The target is a penicillinase repressor from Planctomycetota, or possibly one domain of it. The site of interest combines helical surface with neighbouring strands and loops, and the binder is an antibody Fv with a heavy and a light chain.

Target sequence: MRSDLSRRERQIMEVIYQLGEPTANEIVAAMPDPLANATVRTQLRTLESKGVVKHRREGKQFVYFPAVPRKNAAVKAFRKVLEIFFGGSVEDALATHLADPKTKLSDDQVKRLRQLLKEHQTRGGK

Starting Fv: VH: EVQLEESGGGLVTPGGSLRLSCAASGYEFSDFHMSWVRQTPEKRLEWVAFINYSGSKKSYPDTVKGRFTISRDDAKNTLYLQMSSLQSEDTAMYYCTRNIRRVIDYWGRGTTLTVSS VL: QAVVTQESALTTSPGETVTLTCRSSTGAVTDGNYPNWVQEKPDHLFTGLIGATSLRFAGVPVRFSGSLIGGKAALTITGAQTEDEAIYFCALNSNYRWVFGGGTKLTVL

Residues are numbered sequentially along each chain. Binder residues are marked heavy or light, and all others belong to the target. The site comprises Q18, L19, N25, E26, A29 and A30 in helices, E58, Q61 and V63 in strands, and G20 to T23, G59 and K60 in loops. Every structure and binding effect described here is computed, and none has been measured.

What happens if A changes to V at light position 52, in CDR-L2? The starting design has no reliable placement on the target, so its residues have no assignable contacts. The mutant scores below it. Its placement is also uncertain, which leaves the effect of the bulkier side chain unexplained.

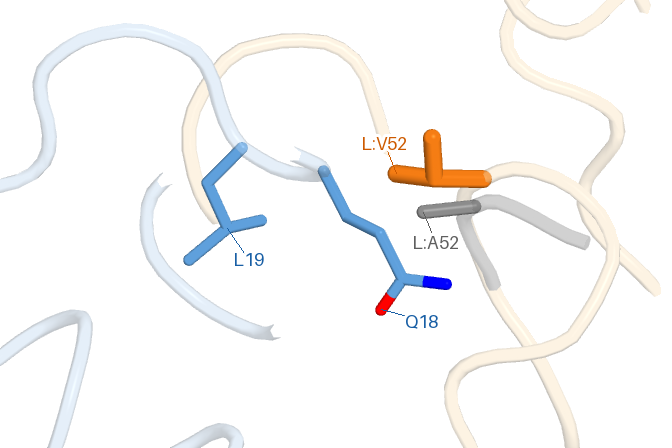
A to V at light position 52 beside target Q18 and L19, with the old side chain gray, the new one orange and target residues blue. In every panel, a dashed line is a polar contact in that particular model; the text follows the consensus of the predictions, so the two can differ.

How does the starting design respond to Y to R at light position 34, in CDR-L1? This exchanges an aromatic ring with no known partner for a positive charge. The mutant is expected to be a weaker binder, and it still lacks a dependable pose.

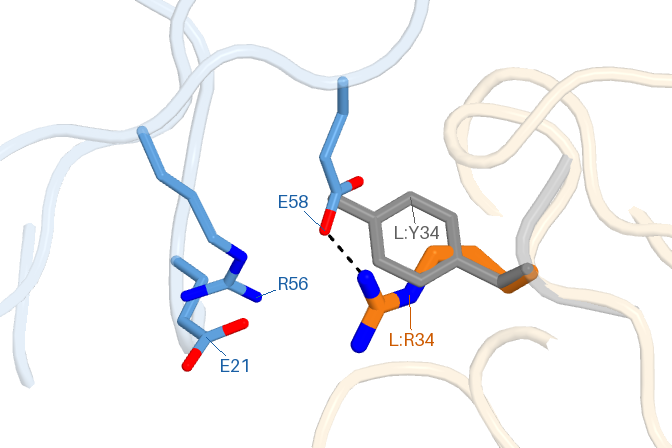
Y to R at light position 34, with the old binder laid onto the new pose and target E21, R56 and E58 drawn.

What about F to R at heavy position 32, in CDR-H1? The contacts of the phenyl ring are likewise unknown at this stage. The substitution is expected to reduce affinity relative to the start. With neither design confidently docked, no particular interaction can be blamed.

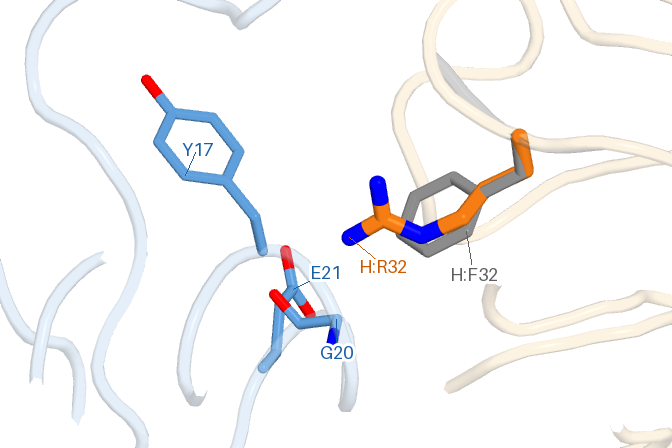
F to R at heavy position 32, with the old binder laid onto the new pose and target Y17, G20 and E21 drawn.

What comes of combining V to G at heavy position 103, A to I at light position 28 and L to Y at light position 55? These lie in CDR-H3, CDR-L1 and CDR-L2, and none has established contacts. Together they are expected to hurt. The pose remains unsettled, and their separate effects cannot be told apart.

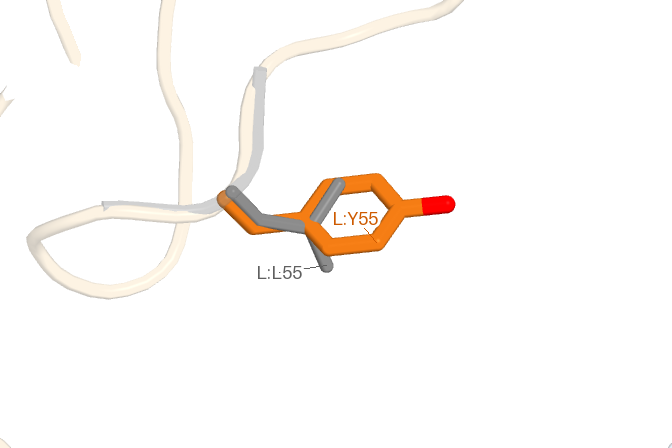
L to Y at light position 55, with the old binder laid onto the new pose and no target residue near enough to draw.

How does L to T at light position 55 fare on its own? The leucine, whose partners are undetermined, gives way to a shorter, more polar side chain. The modelled interaction gets weaker than that of the start. Loss of nonpolar surface may matter, but there is no trustworthy pose to confirm it.

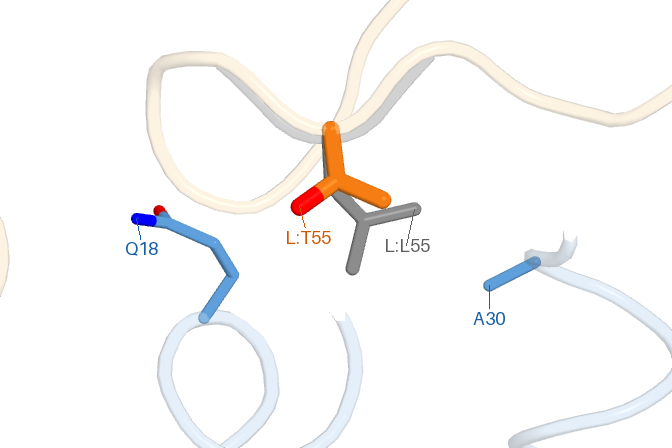
L to T at light position 55, with the old binder laid onto the new pose and target Q18 and A30 drawn.

Suppose the substitution is A to S at light position 52: what follows? This adds a hydroxyl to a residue still without defined contacts. The mutant scores below the start and is not reliably placed. Alanine is thus preferred here to both valine and serine, for reasons the structures do not reveal.

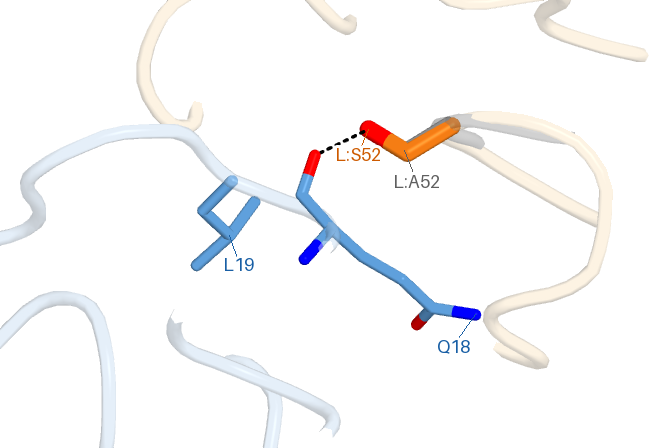
A to S at light position 52, with the old binder laid onto the new pose and target Q18 and L19 drawn.

What is the effect of R to E at heavy position 101, in CDR-H3? The arginine has no assignable partners in the starting design. Reversing its charge is expected to reduce affinity. The site's glutamates could disfavor another negative charge, although without a settled pose this is conjecture.

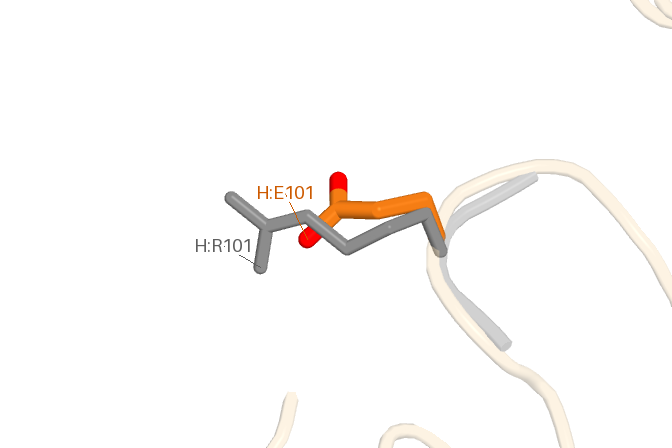
R to E at heavy position 101, with the old binder laid onto the new pose and no target residue near enough to draw.

Where does D to G at heavy position 31, in CDR-H1, lead? As with the other starting residues, what the aspartate touches is unknown. This mutant scores far above the start and becomes the best design so far. The Fv now takes a defined position, with heavy G31 lightly brushing T23, N25, E26 and Q61. Since glycine offers little contact itself, the likely benefit is the removal of bulk and negative charge near E26. Extra backbone freedom may also let the loop settle.

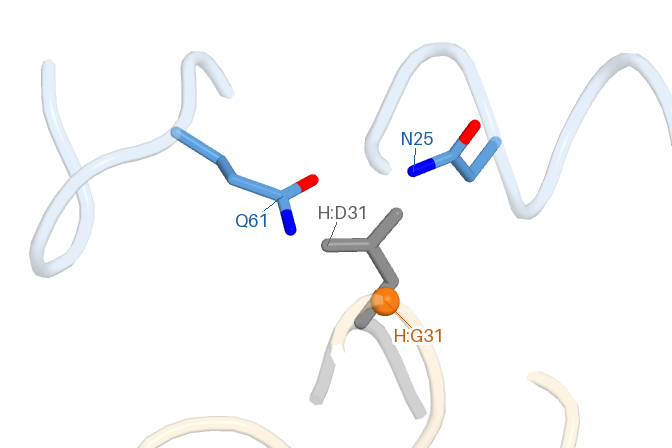
D to G at heavy position 31, with target N25 and Q61.

With heavy G31 carried forward, what does R to H at heavy position 101 do? The arginine packs against L19, P22 and E26, forms salt bridges with E26 and E58, and hydrogen bonds to E26 through its own backbone. The mutant is expected to be a weaker binder than the best design so far.

Histidine keeps the backbone bond and the L19 packing, and it hydrogen bonds to the L19 backbone, as light Y34 now does too. However, the salt bridges disappear, and heavy Y53 loses its packing on T23 and E58 and its hydrogen bond to E58. A short, mostly neutral ring probably cannot replace a long cation that reaches both glutamates.

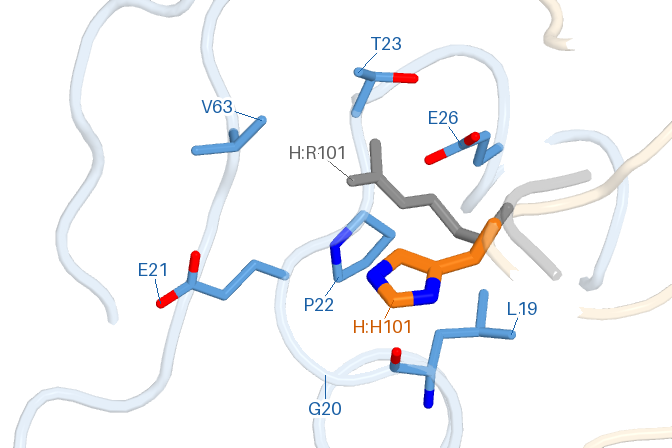
R to H at heavy position 101, with target residues including L19, P22 and E26.

What results from H to R at heavy position 33, L to Y at light position 55 and S to T at light position 94? Heavy H33 grazes E26, light L55 packs against L19 and A30, and light S94 has no lasting contact. The modelled interaction gets much weaker, and the defined pose is lost. Tyrosine may be too large for the leucine's nonpolar spot, or arginine may crowd the interface, but neither is isolated here.

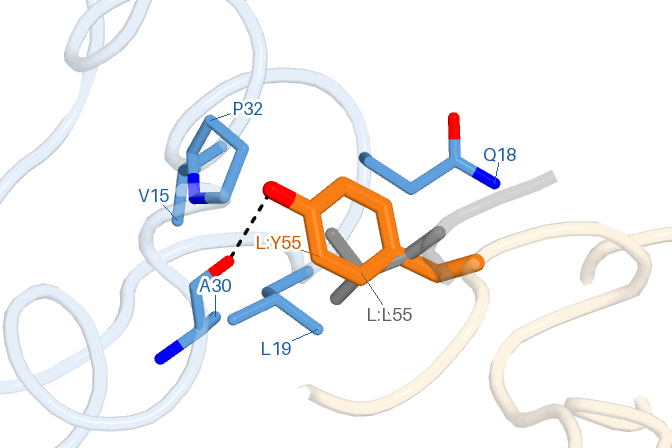
L to Y at light position 55, with target residues including Q18, L19 and A30.

How does the heavy chain take F to Y at position 32, R to Y at position 98 and R to K at position 101? Heavy F32 rests on N25, E26 and A29, heavy R98 just reaches A29, and heavy R101 bridges E26 and E58. The combination is expected to reduce affinity sharply, and the mutant cannot be docked with confidence. Lysine keeps the charge but lacks arginine's broad hydrogen-bonding tip. That could contribute, as could either new tyrosine.

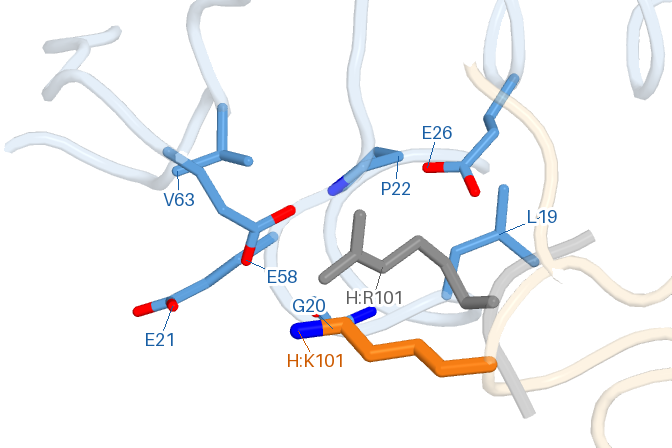
R to K at heavy position 101, with the mutant laid onto the earlier design's pose and target residues including L19, E26 and E58.

What happens with R to H at heavy position 102, in CDR-H3? This arginine makes no consistent contact with the target. The substitution is expected to help, and it joins heavy G31 in the best design so far. The histidine only skims L19, so contacts explain little of the gain. A compact, largely uncharged ring may simply sit more comfortably beside that leucine.

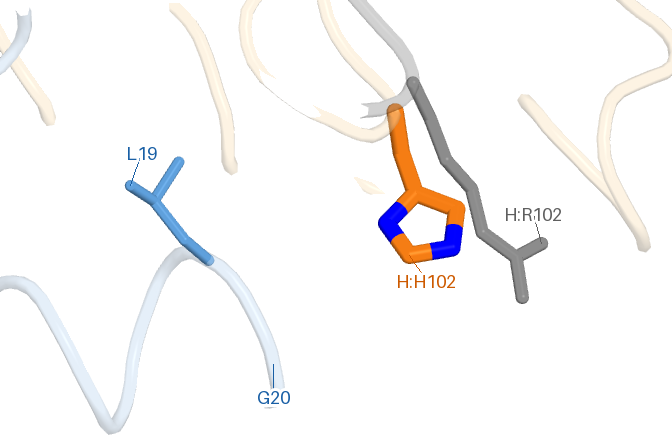
R to H at heavy position 102, with target L19 and G20.

What does I to L at heavy position 100 do? The isoleucine, also in CDR-H3, packs against L19, E26, A29 and A30. The mutant scores far below the best design so far.

Leucine retains E26 and A30 but lets go of L19 and A29. Elsewhere, heavy F32 loses its packing on E26 and heavy Y53 its hydrogen bond to E58, while heavy R101 leaves P22 and comes close to the like-charged R56. Isoleucine and leucine are the same size and differ in where they branch, so shape is the likely cause: a poorer fit here seems to shift the surrounding interface.

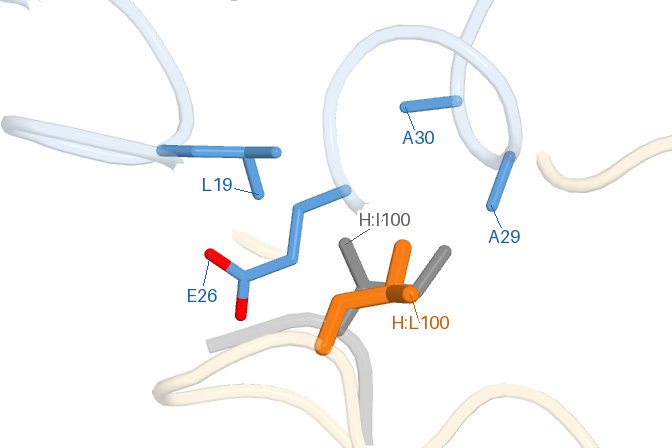
I to L at heavy position 100, with target L19, E26, A29 and A30.

What is the outcome of S to E at heavy position 54, P to A at light position 35 and W to Y at light position 98? None of the three original residues holds a steady contact. The set is expected to enhance affinity, and all three substitutions enter the best design so far.

Heavy E54, in CDR-H2, packs against G59 and hydrogen bonds to the K60 backbone, while the two light residues stay out of contact. Glutamate's longer reach is a plausible explanation, but the light substitutions may act indirectly by shaping their loops, so none can take sole credit.

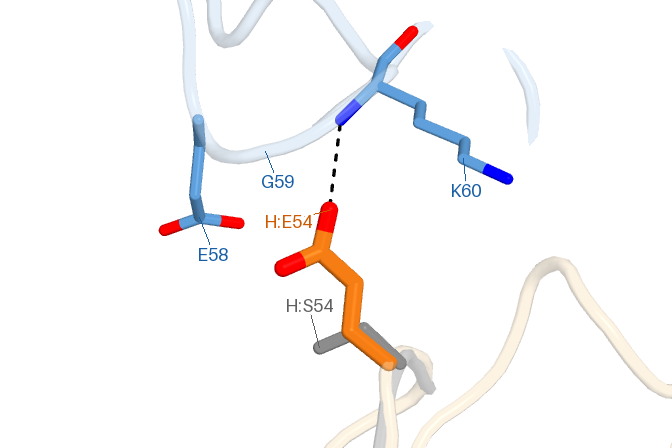
S to E at heavy position 54, with target E58, G59 and K60.

How does N to Q at light position 33, in CDR-L1, compare? The asparagine does not regularly touch the target. Predicted binding is essentially unchanged, and the substitution is not kept. Glutamine makes no steady contact either, so the added length probably has nothing to engage.

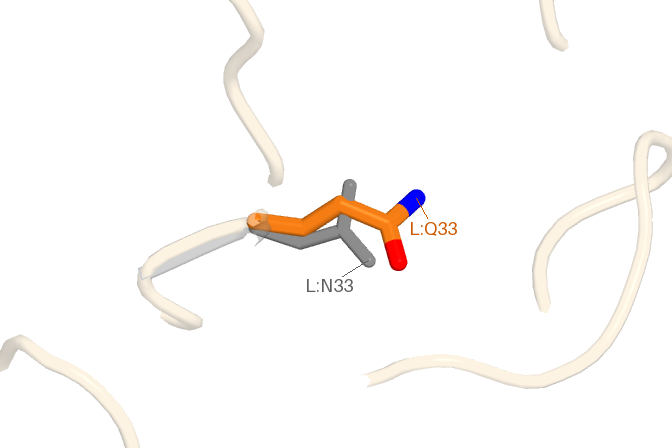
N to Q at light position 33, with the old binder laid onto the new pose and no target residue near enough to draw.

What does Y to R at light position 34 do in the current design? The tyrosine lightly touches Q18, L19 and G20. The mutant is expected to be a much weaker binder and has no reliable pose. The direction matches the same substitution in the starting design. Such faint contacts hardly account for the loss, though the ring may support nearby loops, or a charge may be unwelcome beside L19.

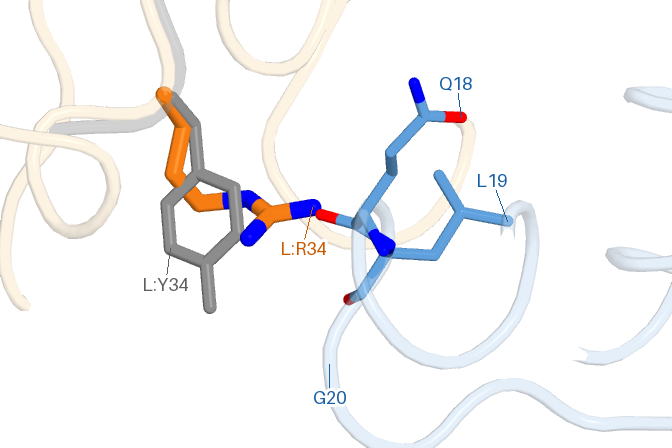
Y to R at light position 34, with the mutant laid onto the earlier design's pose and target Q18, L19 and G20 drawn.

What follows from E to Q at heavy position 54, Y to L at light position 34 and S to T at light position 54? Heavy E54 engages G59 and the K60 backbone, light Y34 brushes Q18 to G20, and light S54 hydrogen bonds to Q18. The modelled interaction gets weaker, so the best design so far stands.

Light T54 preserves the Q18 bond, but heavy Q54 only grazes E58 and light L34 has no steady contact. Heavy E28 gains a hydrogen bond to N25 and heavy V103 packs on L19, apparently without compensating. Losing the hold on the G59–K60 loop, the tyrosine ring or both could explain the result.

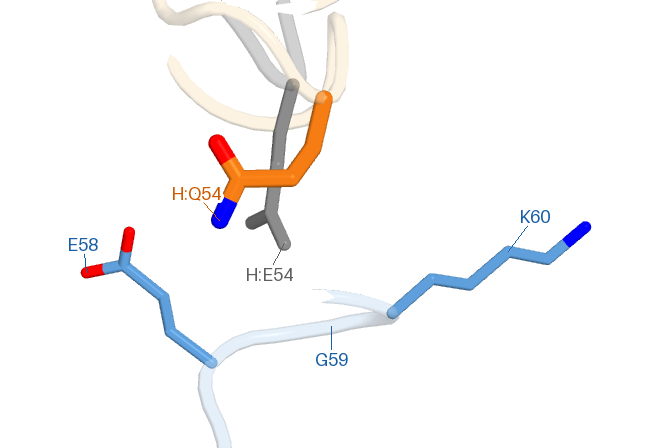
E to Q at heavy position 54, with target E58, G59 and K60.

The best design overall carries D to G at heavy position 31, S to E at heavy 54, R to H at heavy 102, P to A at light 35 and W to Y at light 98. It scores far above the start, and its predicted interface is moderately confident.

Final Fv: VH: EVQLEESGGGLVTPGGSLRLSCAASGYEFSGFHMSWVRQTPEKRLEWVAFINYEGSKKSYPDTVKGRFTISRDDAKNTLYLQMSSLQSEDTAMYYCTRNIRHVIDYWGRGTTLTVSS VL: QAVVTQESALTTSPGETVTLTCRSSTGAVTDGNYANWVQEKPDHLFTGLIGATSLRFAGVPVRFSGSLIGGKAALTITGAQTEDEAIYFCALNSNYRYVFGGGTKLTVL

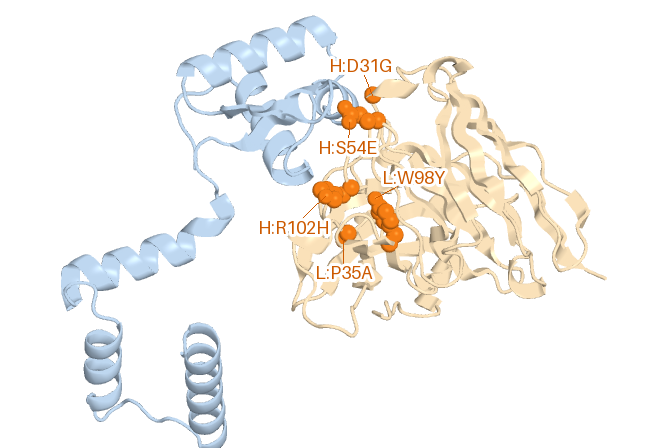
The whole final complex, with the target pale blue, the binder pale orange and side chains that differ from the start as orange spheres.

For this target, the predictions favor a CDR-H3 that pairs a closely fitting nonpolar side chain with a long positive one. Heavy I100 covers L19, E26, A29 and A30, while heavy R101 forms salt bridges with E26 and E58 and hydrogen bonds to the E21 backbone. Aromatic rings flank them: heavy F32 rests on N25, E26 and A29, and heavy Y53 packs on T23 and Q61 and hydrogen bonds to E58. Heavy E54 reaches the G59–K60 loop, although its benefit is seen only alongside other substitutions. On the light chain, small A52 packs on Q18, S54 offers Q18 a hydroxyl, and nonpolar L55 lies against Q18, L19 and A30.

At the edges, the predictions favor glycine at heavy 31, histidine at heavy 102 and tyrosine at light 34. They disfavor aspartate at heavy 31, leucine at heavy 100, histidine or glutamate at heavy 101, arginine at heavy 32 or light 34, valine or serine at light 52, and threonine at light 55.